Engineer: An arginine stands beside a hydrophobic patch on the helices of our target, an antibiotic biosynthesis monooxygenase. What can a nanobody make of that surface?

The target sequence is: MLINAVVYTVPEDRADEVERMFAELAAASRKEPGCLGYEVMRGGEGARGTFALFEKWRDQAALDEHMAAEHFIRLGLNGVRPIATGRTAVKGALVA

The starting nanobody is: EVQLVESGGGLVQAGGSLRLSCVASGIDIDNQLMAWYRQPPGNERDWVATIFKSITNYADSVKGRFTVSRDNAKNTLYLQMNSLEPEDTATYYCWDDDRDIWGQGTLVTVSS

In silico complex, binder last:
Amino acid sequence: MLINAVVYTVPEDRADEVERMFAELAAASRKEPGCLGYEVMRGGEGARGTFALFEKWRDQAALDEHMAAEHFIRLGLNGVRPIATGRTAVKGALVA
Amino acid sequence: EVQLVESGGGLVQAGGSLRLSCVASGIDIDNQLMAWYRQPPGNERDWVATIFKSITNYADSVKGRFTVSRDNAKNTLYLQMNSLEPEDTATYYCWDDDRDIWGQGTLVTVSS
Repeated sequence: MLINAVVYTVPEDRADEVERMFAELAAASRKEPGCLGYEVMRGGEGARGTFALFEKWRDQAALDEHMAAEHFIRLGLNGVRPIATGRTAVKGALVA
Repeated sequence: EVQLVESGGGLVQAGGSLRLSCVASGIDIDNQLMAWYRQPPGNERDWVATIFKSITNYADSVKGRFTVSRDNAKNTLYLQMNSLEPEDTATYYCWDDDRDIWGQGTLVTVSS
């Protein structure tokens, strides 16, 4: 199992739009055979423009397939990323 | 010191063809998610094409006319543009996902 953890920062005045994009992206991603989980959180008070993604993939090949999927290209690459002011991603193993 | 350098832009007549190149240095483009974008004069930057491993995707406006490819031995990304239209006039940019870097752009002008 491969975990992809991503934190996005977006302008707060665009954050409602970004939340809708992430909701659609998560729903489509969960339908991928290699997706074992796809969770998105939005920051609370004082962090309403921050989003954190916790993605569970069967292996690297499954994540590679996700990065080529239509929903990732439309919503991730061409949706959220042009709006984002910051992005940090870490891949690793689930510890607990 | 990762750099992407686009070239191959120029003036071309409608219906013509042009091949753009994006030479990468400081990174190995093998297995990288890379893309072409374009910015028409006075407009925002638009996605054109994406390549990841052997998988390619295209914007509807260019599908069937443009082909993205890469030559890993030359560390170079290509965009073959056929059946060019005046609406394809733009500065074309190469982009690398992993480092979130852009080239300087190459201007393509399509005359009627």

Analyst: Every structure and outcome here is a model's prediction, with no binding measurements behind it. Numbering runs sequentially along each chain, without an antibody scheme. That arginine is the target's Arg81, initially paired with the binder's Asp97. Each variant is compared with the reference, the best design so far.

Engineer: Tell me whether the D97A variant, in CDR3, gains or loses affinity.

Analyst: Neither; predicted affinity is about the same, so the reference stays. Alanine gives up the salt bridge to the target's Arg81 but hydrogen-bonds to it through the backbone. The binder's Asp98 takes over the bridge, which may compensate.

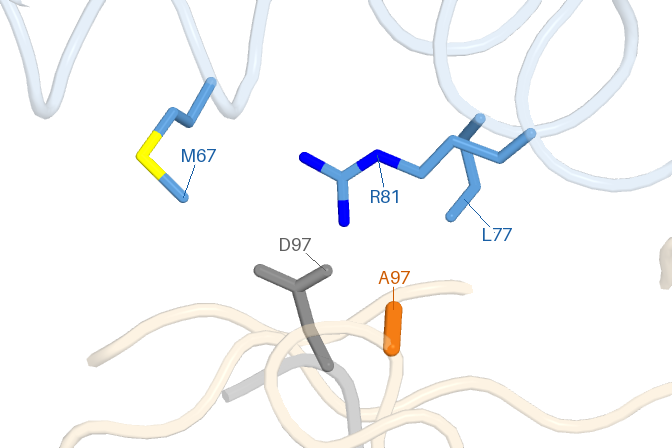
D97A near the target's Met67, Leu77 and Arg81, with the old side chain gray, the new one orange and target residues blue. These views use one predicted model apiece and draw its polar contacts as dashes; some don't hold up in repeat predictions, and the text doesn't count them.

Engineer: How does F52V in CDR2 look for binding?

Analyst: Very promising: predicted binding improves greatly, making this the reference. Valine keeps phenylalanine's contacts with the target's Asp64 and Met67 and adds Ala68, although the binder's Lys53 loses its salt bridge to Asp64. A compact side chain may let the loop sit better against the helix.

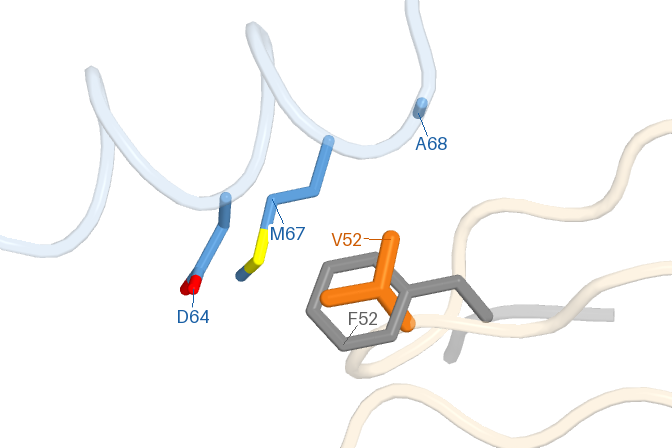
F52V with the target's Asp64, Met67 and Ala68.

Engineer: What would you expect K53Y, next door, to do to binding strength?

Analyst: Probably weaken it, so we keep lysine. Both side chains only graze the target's Asp64, and the contacts leave the decline unexplained.

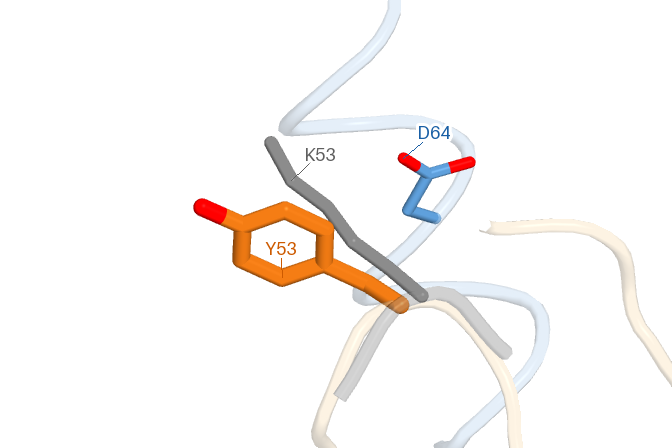
K53Y beside the target's Asp64.

Engineer: Which direction does affinity move with K53Y and I55T together?

Analyst: Sharply downward in the prediction, and both are dropped. The binder's Ile55 rests against the target's Glu65 and Ala68, whereas this variant cannot be placed reliably. The loss exceeds that of K53Y alone, so the smaller, more polar threonine may add to it.

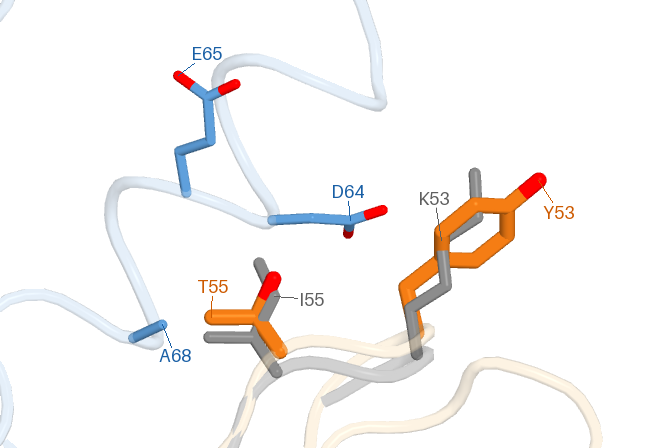
I55T and K53Y near the target's Asp64, Glu65 and Ala68.

Engineer: If you tried I55F, what would you anticipate?

Analyst: An improvement in predicted binding, and it joins F52V in the reference. Where isoleucine meets the target's Glu65 and Ala68, the ring lies against Asp64 and Glu65, perhaps covering their carbon stems. The binder's Leu33 also reaches Leu77 and its Asp97 gains a backbone hydrogen bond to Arg81, though Val52 loses Ala68.

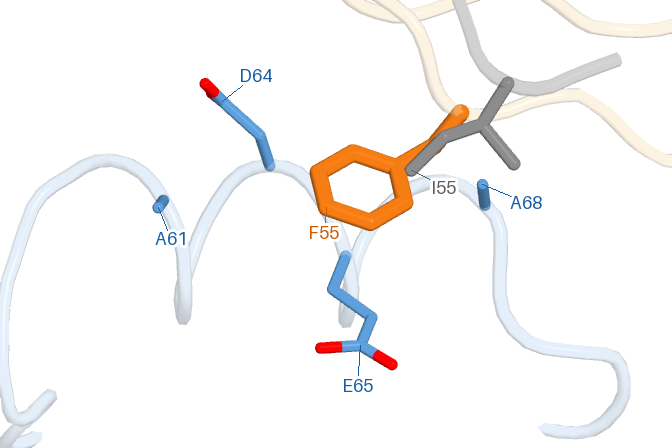
I55F with the target's Ala61, Asp64, Glu65 and Ala68.

Engineer: Does T50M, also in CDR2, gain or lose affinity?

Analyst: It loses a great deal of predicted affinity and is set aside. Threonine only brushes the target's Met67, Ile73 and Leu77. Methionine presses against Ala68 and Ile73, while the binder's Leu33 loses Leu77. The longer chain may wedge the surfaces apart.

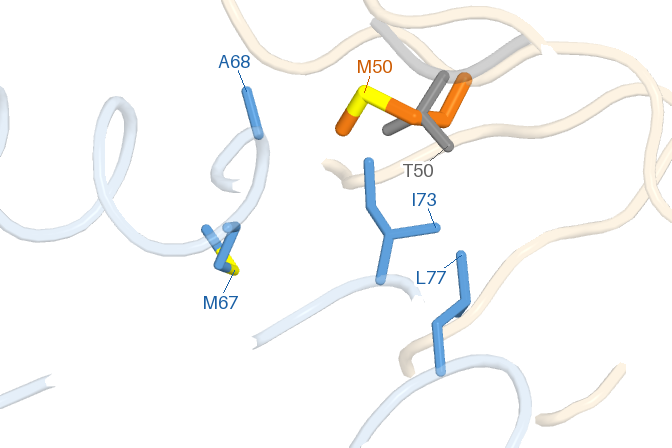
T50M among the target's Met67, Ala68, Ile73 and Leu77.

Engineer: How does F55I with N57D look?

Analyst: Very poor; modelled binding deteriorates badly, with no dependable pose, and the reference holds. The binder's Asn57 normally hydrogen-bonds to the target's Ala68 backbone and leans on Ile73. F55I merely restores the previous reference, which points to N57D for the extra damage. Aspartate lacks the amide hydrogens to donate such a bond.

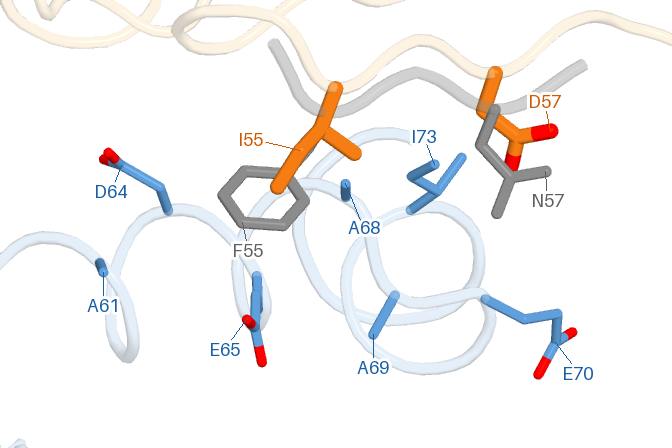
F55I and N57D near the target's Asp64, Glu65, Ala68, Glu70 and Ile73.

Engineer: What would you expect from F55R?

Analyst: Probably weaker binding, so phenylalanine stays. Arginine trades the ring's packing for a salt bridge to the target's Glu65 and contact with Ala68, and the binder's Lys53 bridges to Asp64 again. However, the binder's Tyr37 switches its hydrogen bond from Asn78 to the Leu77 backbone, Leu33 leaves Leu77 as Thr50 reaches it, and Asp97 loses its backbone bond to Arg81. The charge pairs apparently fail to repay that shift.

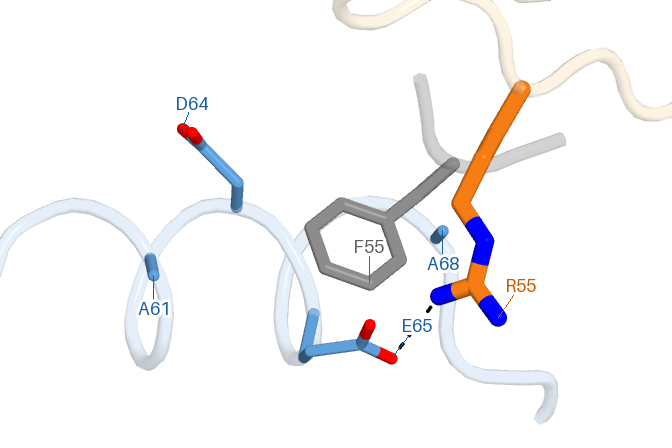
F55R with the target's Ala61, Asp64, Glu65 and Ala68.

Engineer: Which way does affinity move with F55P?

Analyst: Far downward, as computed, so it is not kept. With no trustworthy pose, any reason is tentative: proline removes the aromatic surface facing the target's Asp64 and Glu65, and may distort the loop's backbone.

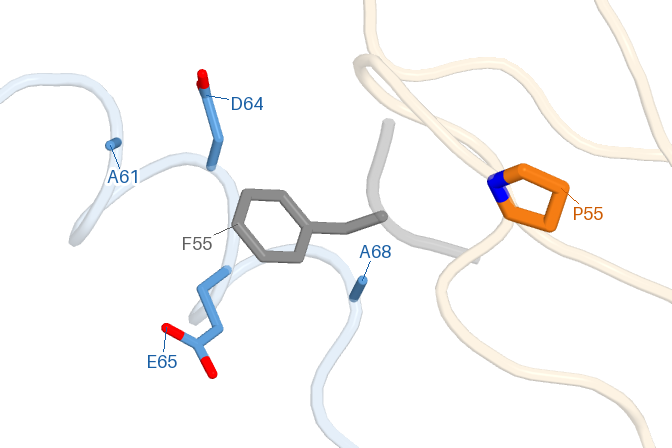
F55P laid onto the reference's pose, near the target's Ala61, Asp64, Glu65 and Ala68.

Engineer: What would you anticipate from L33V in CDR1?

Analyst: A decline in predicted binding, and leucine remains. It spans the target's hydrophobic Met67, Phe72 and Leu77, whereas valine touches only Met67. It seems too short for this patch.

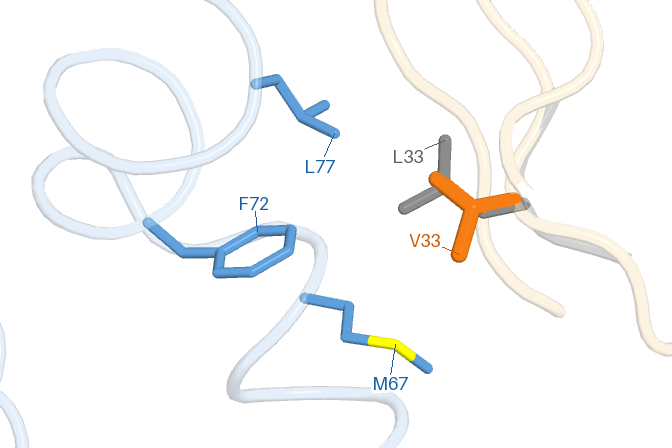
L33V facing the target's Met67, Phe72 and Leu77.

Engineer: Tell me whether D100W in CDR3 gains or loses affinity.

Analyst: It is predicted to lose heavily and goes no further. Aspartate only skims the target's Arg81, yet with tryptophan the model finds no convincing arrangement. Added bulk or lost charge could be responsible; the contacts cannot say.

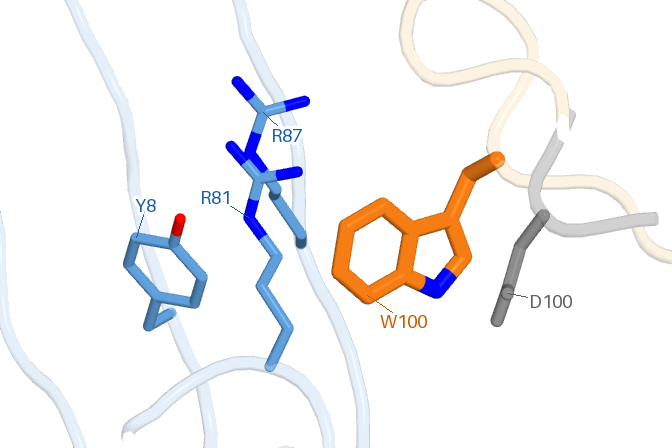
D100W near the target's Tyr8, Arg81 and Arg87.

Engineer: How does L33F look for binding?

Analyst: Poor; modelled binding deteriorates, and we retain leucine. The ring reaches the same target residues, and the binder's Phe55 gains Ala68, but the hydrogen bonds from Tyr37 to Asn78 and from Asp97 to Arg81 disappear. Alongside L33V, this suggests the patch needs a particular size as well as hydrophobicity.

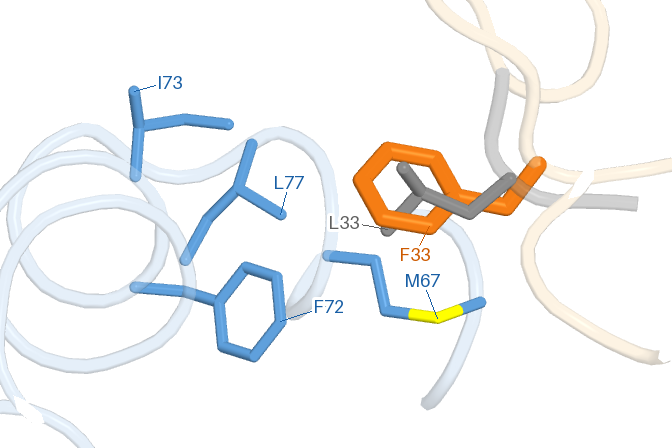
L33F with the target's Met67, Phe72, Ile73 and Leu77.

Engineer: What would you expect L33V plus D100A to do?

Analyst: Probably weaken binding, as L33V alone does, so neither is adopted. Valine again reaches only the target's Met67, and alanine has no lasting contact. The binder's Trp95 loses Leu77, while Asp97 gains it but drops its backbone bond to Arg81. The share due to D100A is unclear.

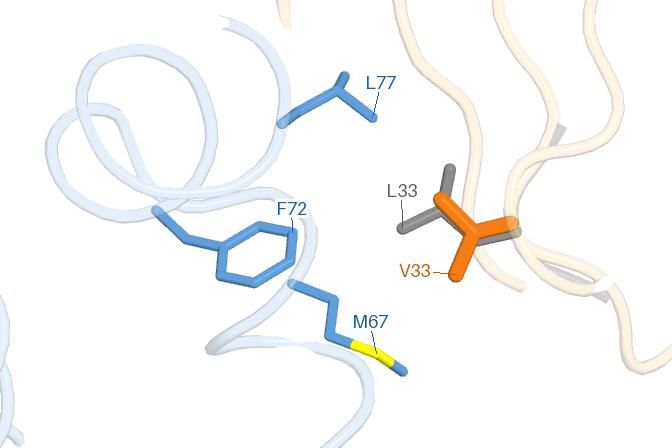
L33V, from the pairing with D100A, near the target's Met67, Phe72 and Leu77.

Engineer: Where does affinity go with L33F and N57Q?

Analyst: Steeply downward in the model, leaving the reference unchanged and no credible pose to inspect. L33F alone costs less, so glutamine probably contributes. It retains an amide, but its extra carbon may misplace that group against the target's Ala68 backbone.

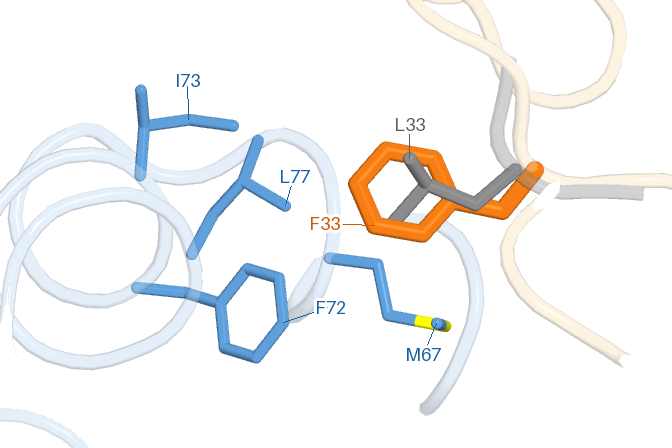
L33F, from the pairing with N57Q, near the target's Met67, Phe72, Ile73 and Leu77.

Engineer: If you tried N57R with D100N, what would you anticipate?

Analyst: A large predicted decline, and both are discarded. Arginine keeps the target's Ile73 but loses the hydrogen bond to Ala68, while Asn100 makes no consistent contact. The binder's Phe55 gains Ala68, but Leu33 loses Leu77 and Asp97 its backbone bond to Arg81. Neither replacement can be blamed separately.

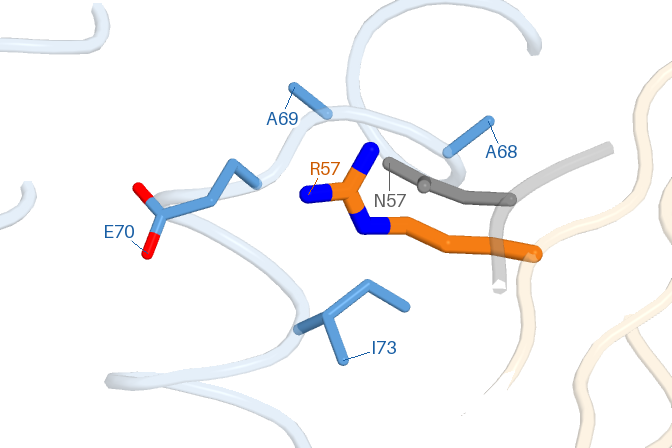
N57R, from the pairing with D100N, beside the target's Ala68, Ala69, Glu70 and Ile73.

Engineer: Does K53Y gain or lose affinity now that the reference has Phe55?

Analyst: It loses predicted affinity by a wide margin and is left out. Lysine and tyrosine both rest against the target's Asp64. The binder's Val52 regains Ala68, but the Leu33 contact with Leu77 and the Asp97 backbone bond to Arg81 go. A bulky ring here may disturb how the binder sits.

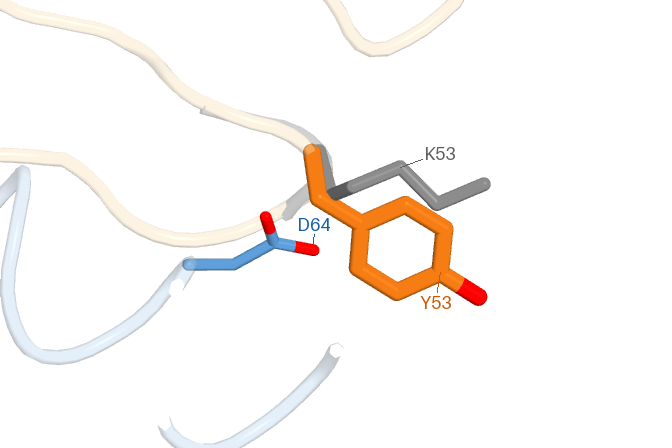
K53Y in the Phe55 reference, beside the target's Asp64.

Engineer: How does K53G with D97H look?

Analyst: Promising: predicted binding improves, and both enter the reference. Glycine retains only faint contact with the target's Asp64, and the binder's Val52 recovers Ala68. Histidine surrenders aspartate's salt bridges to Arg81 and Arg87, but keeps the backbone bond to Arg81 and settles against Leu77. The binder's Asp98 now pairs with Arg87. Less bulk in CDR2 or added packing in CDR3 could explain the gain, since neither replacement appears alone.

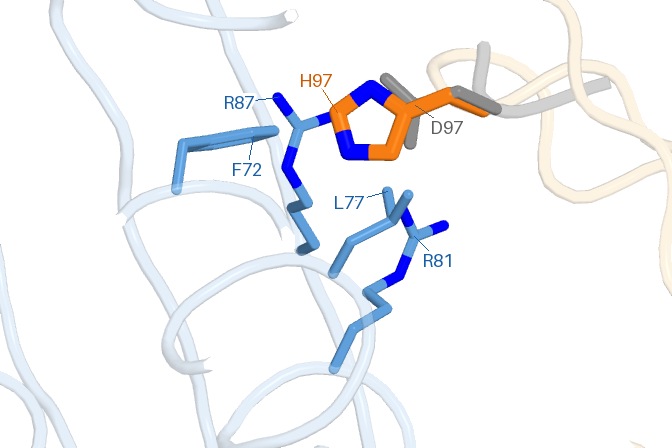
D97H, from the pairing with K53G, near the target's Phe72, Leu77, Arg81 and Arg87.

Engineer: What would you expect V52R and F55Y to do?

Analyst: Probably weaken binding greatly, so the reference stands. Arginine forms a salt bridge to the target's Asp64 and keeps Met67 but loses Ala68. Tyrosine moves from Asp64 and Glu65 to Ala68. The binder's Trp47 gains Leu77, but His97 loses both Leu77 and its bond to Arg81, and Tyr37 releases Asn78. Renewed bulk at position 52 is a plausible cause, though the tyrosine may matter too.

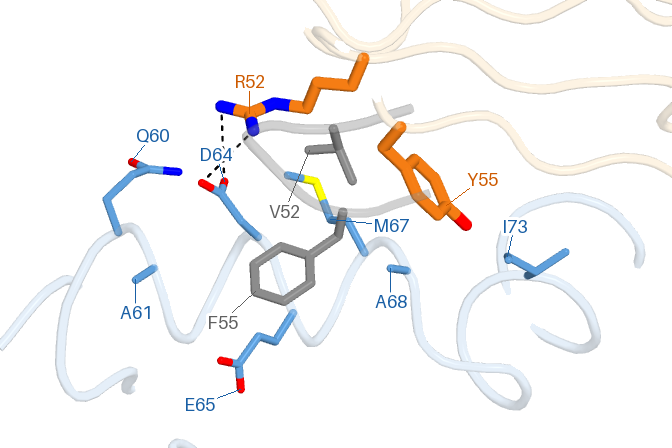
V52R and F55Y near the target's Asp64, Glu65, Met67 and Ala68.

Engineer: Which design is best overall?

Analyst: The one carrying F52V, K53G, I55F and D97H. It has a confidently modelled interface and is predicted to bind far better than the start.

Its sequence is: EVQLVESGGGLVQAGGSLRLSCVASGIDIDNQLMAWYRQPPGNERDWVATIVGSFTNYADSVKGRFTVSRDNAKNTLYLQMNSLEPEDTATYYCWDHDRDIWGQGTLVTVSS

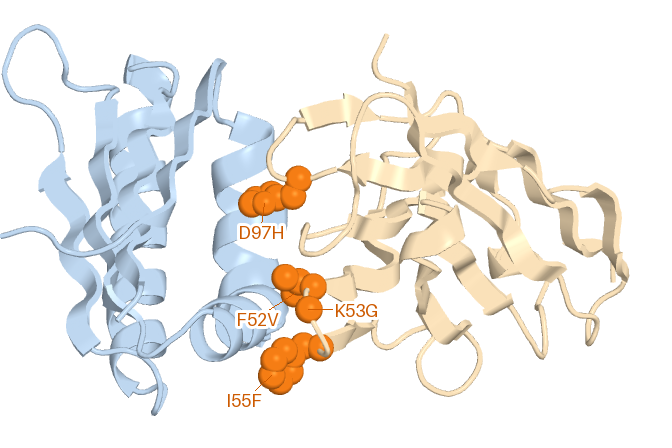
The whole final complex, with the target pale blue, the binder pale orange and side chains that differ from the start as orange spheres.

Engineer: What does this target want from a binder?

Analyst: The predictions favor closely fitted packing along its helices. In CDR2, that means compact Val52 against the target's Asp64, Met67 and Ala68, aromatic Phe55 over Asp64 and Glu65, and the short amide of Asn57 bonded to the Ala68 backbone. Medium-sized, hydrophobic Leu33 covers Met67 and Leu77. From the framework, Trp47 meets Ile73 and Tyr37 hydrogen-bonds to Asn78.

In CDR3, the rings of Trp95 and His97 rest on the target's Leu77, while acidic Asp98 pairs with Arg87 and Lys91, and Asp100 with Arg81. His97 and Gly53 are supported only as a pair.

The predictions argue against methionine at binder position 50, tyrosine at 53, proline at 55, tryptophan at 100, and resizing Leu33 or replacing Asn57. They also discourage chasing the target's Asp64 and Glu65 with arginines, since both variants that form those salt bridges lose contacts elsewhere and are expected to bind more weakly.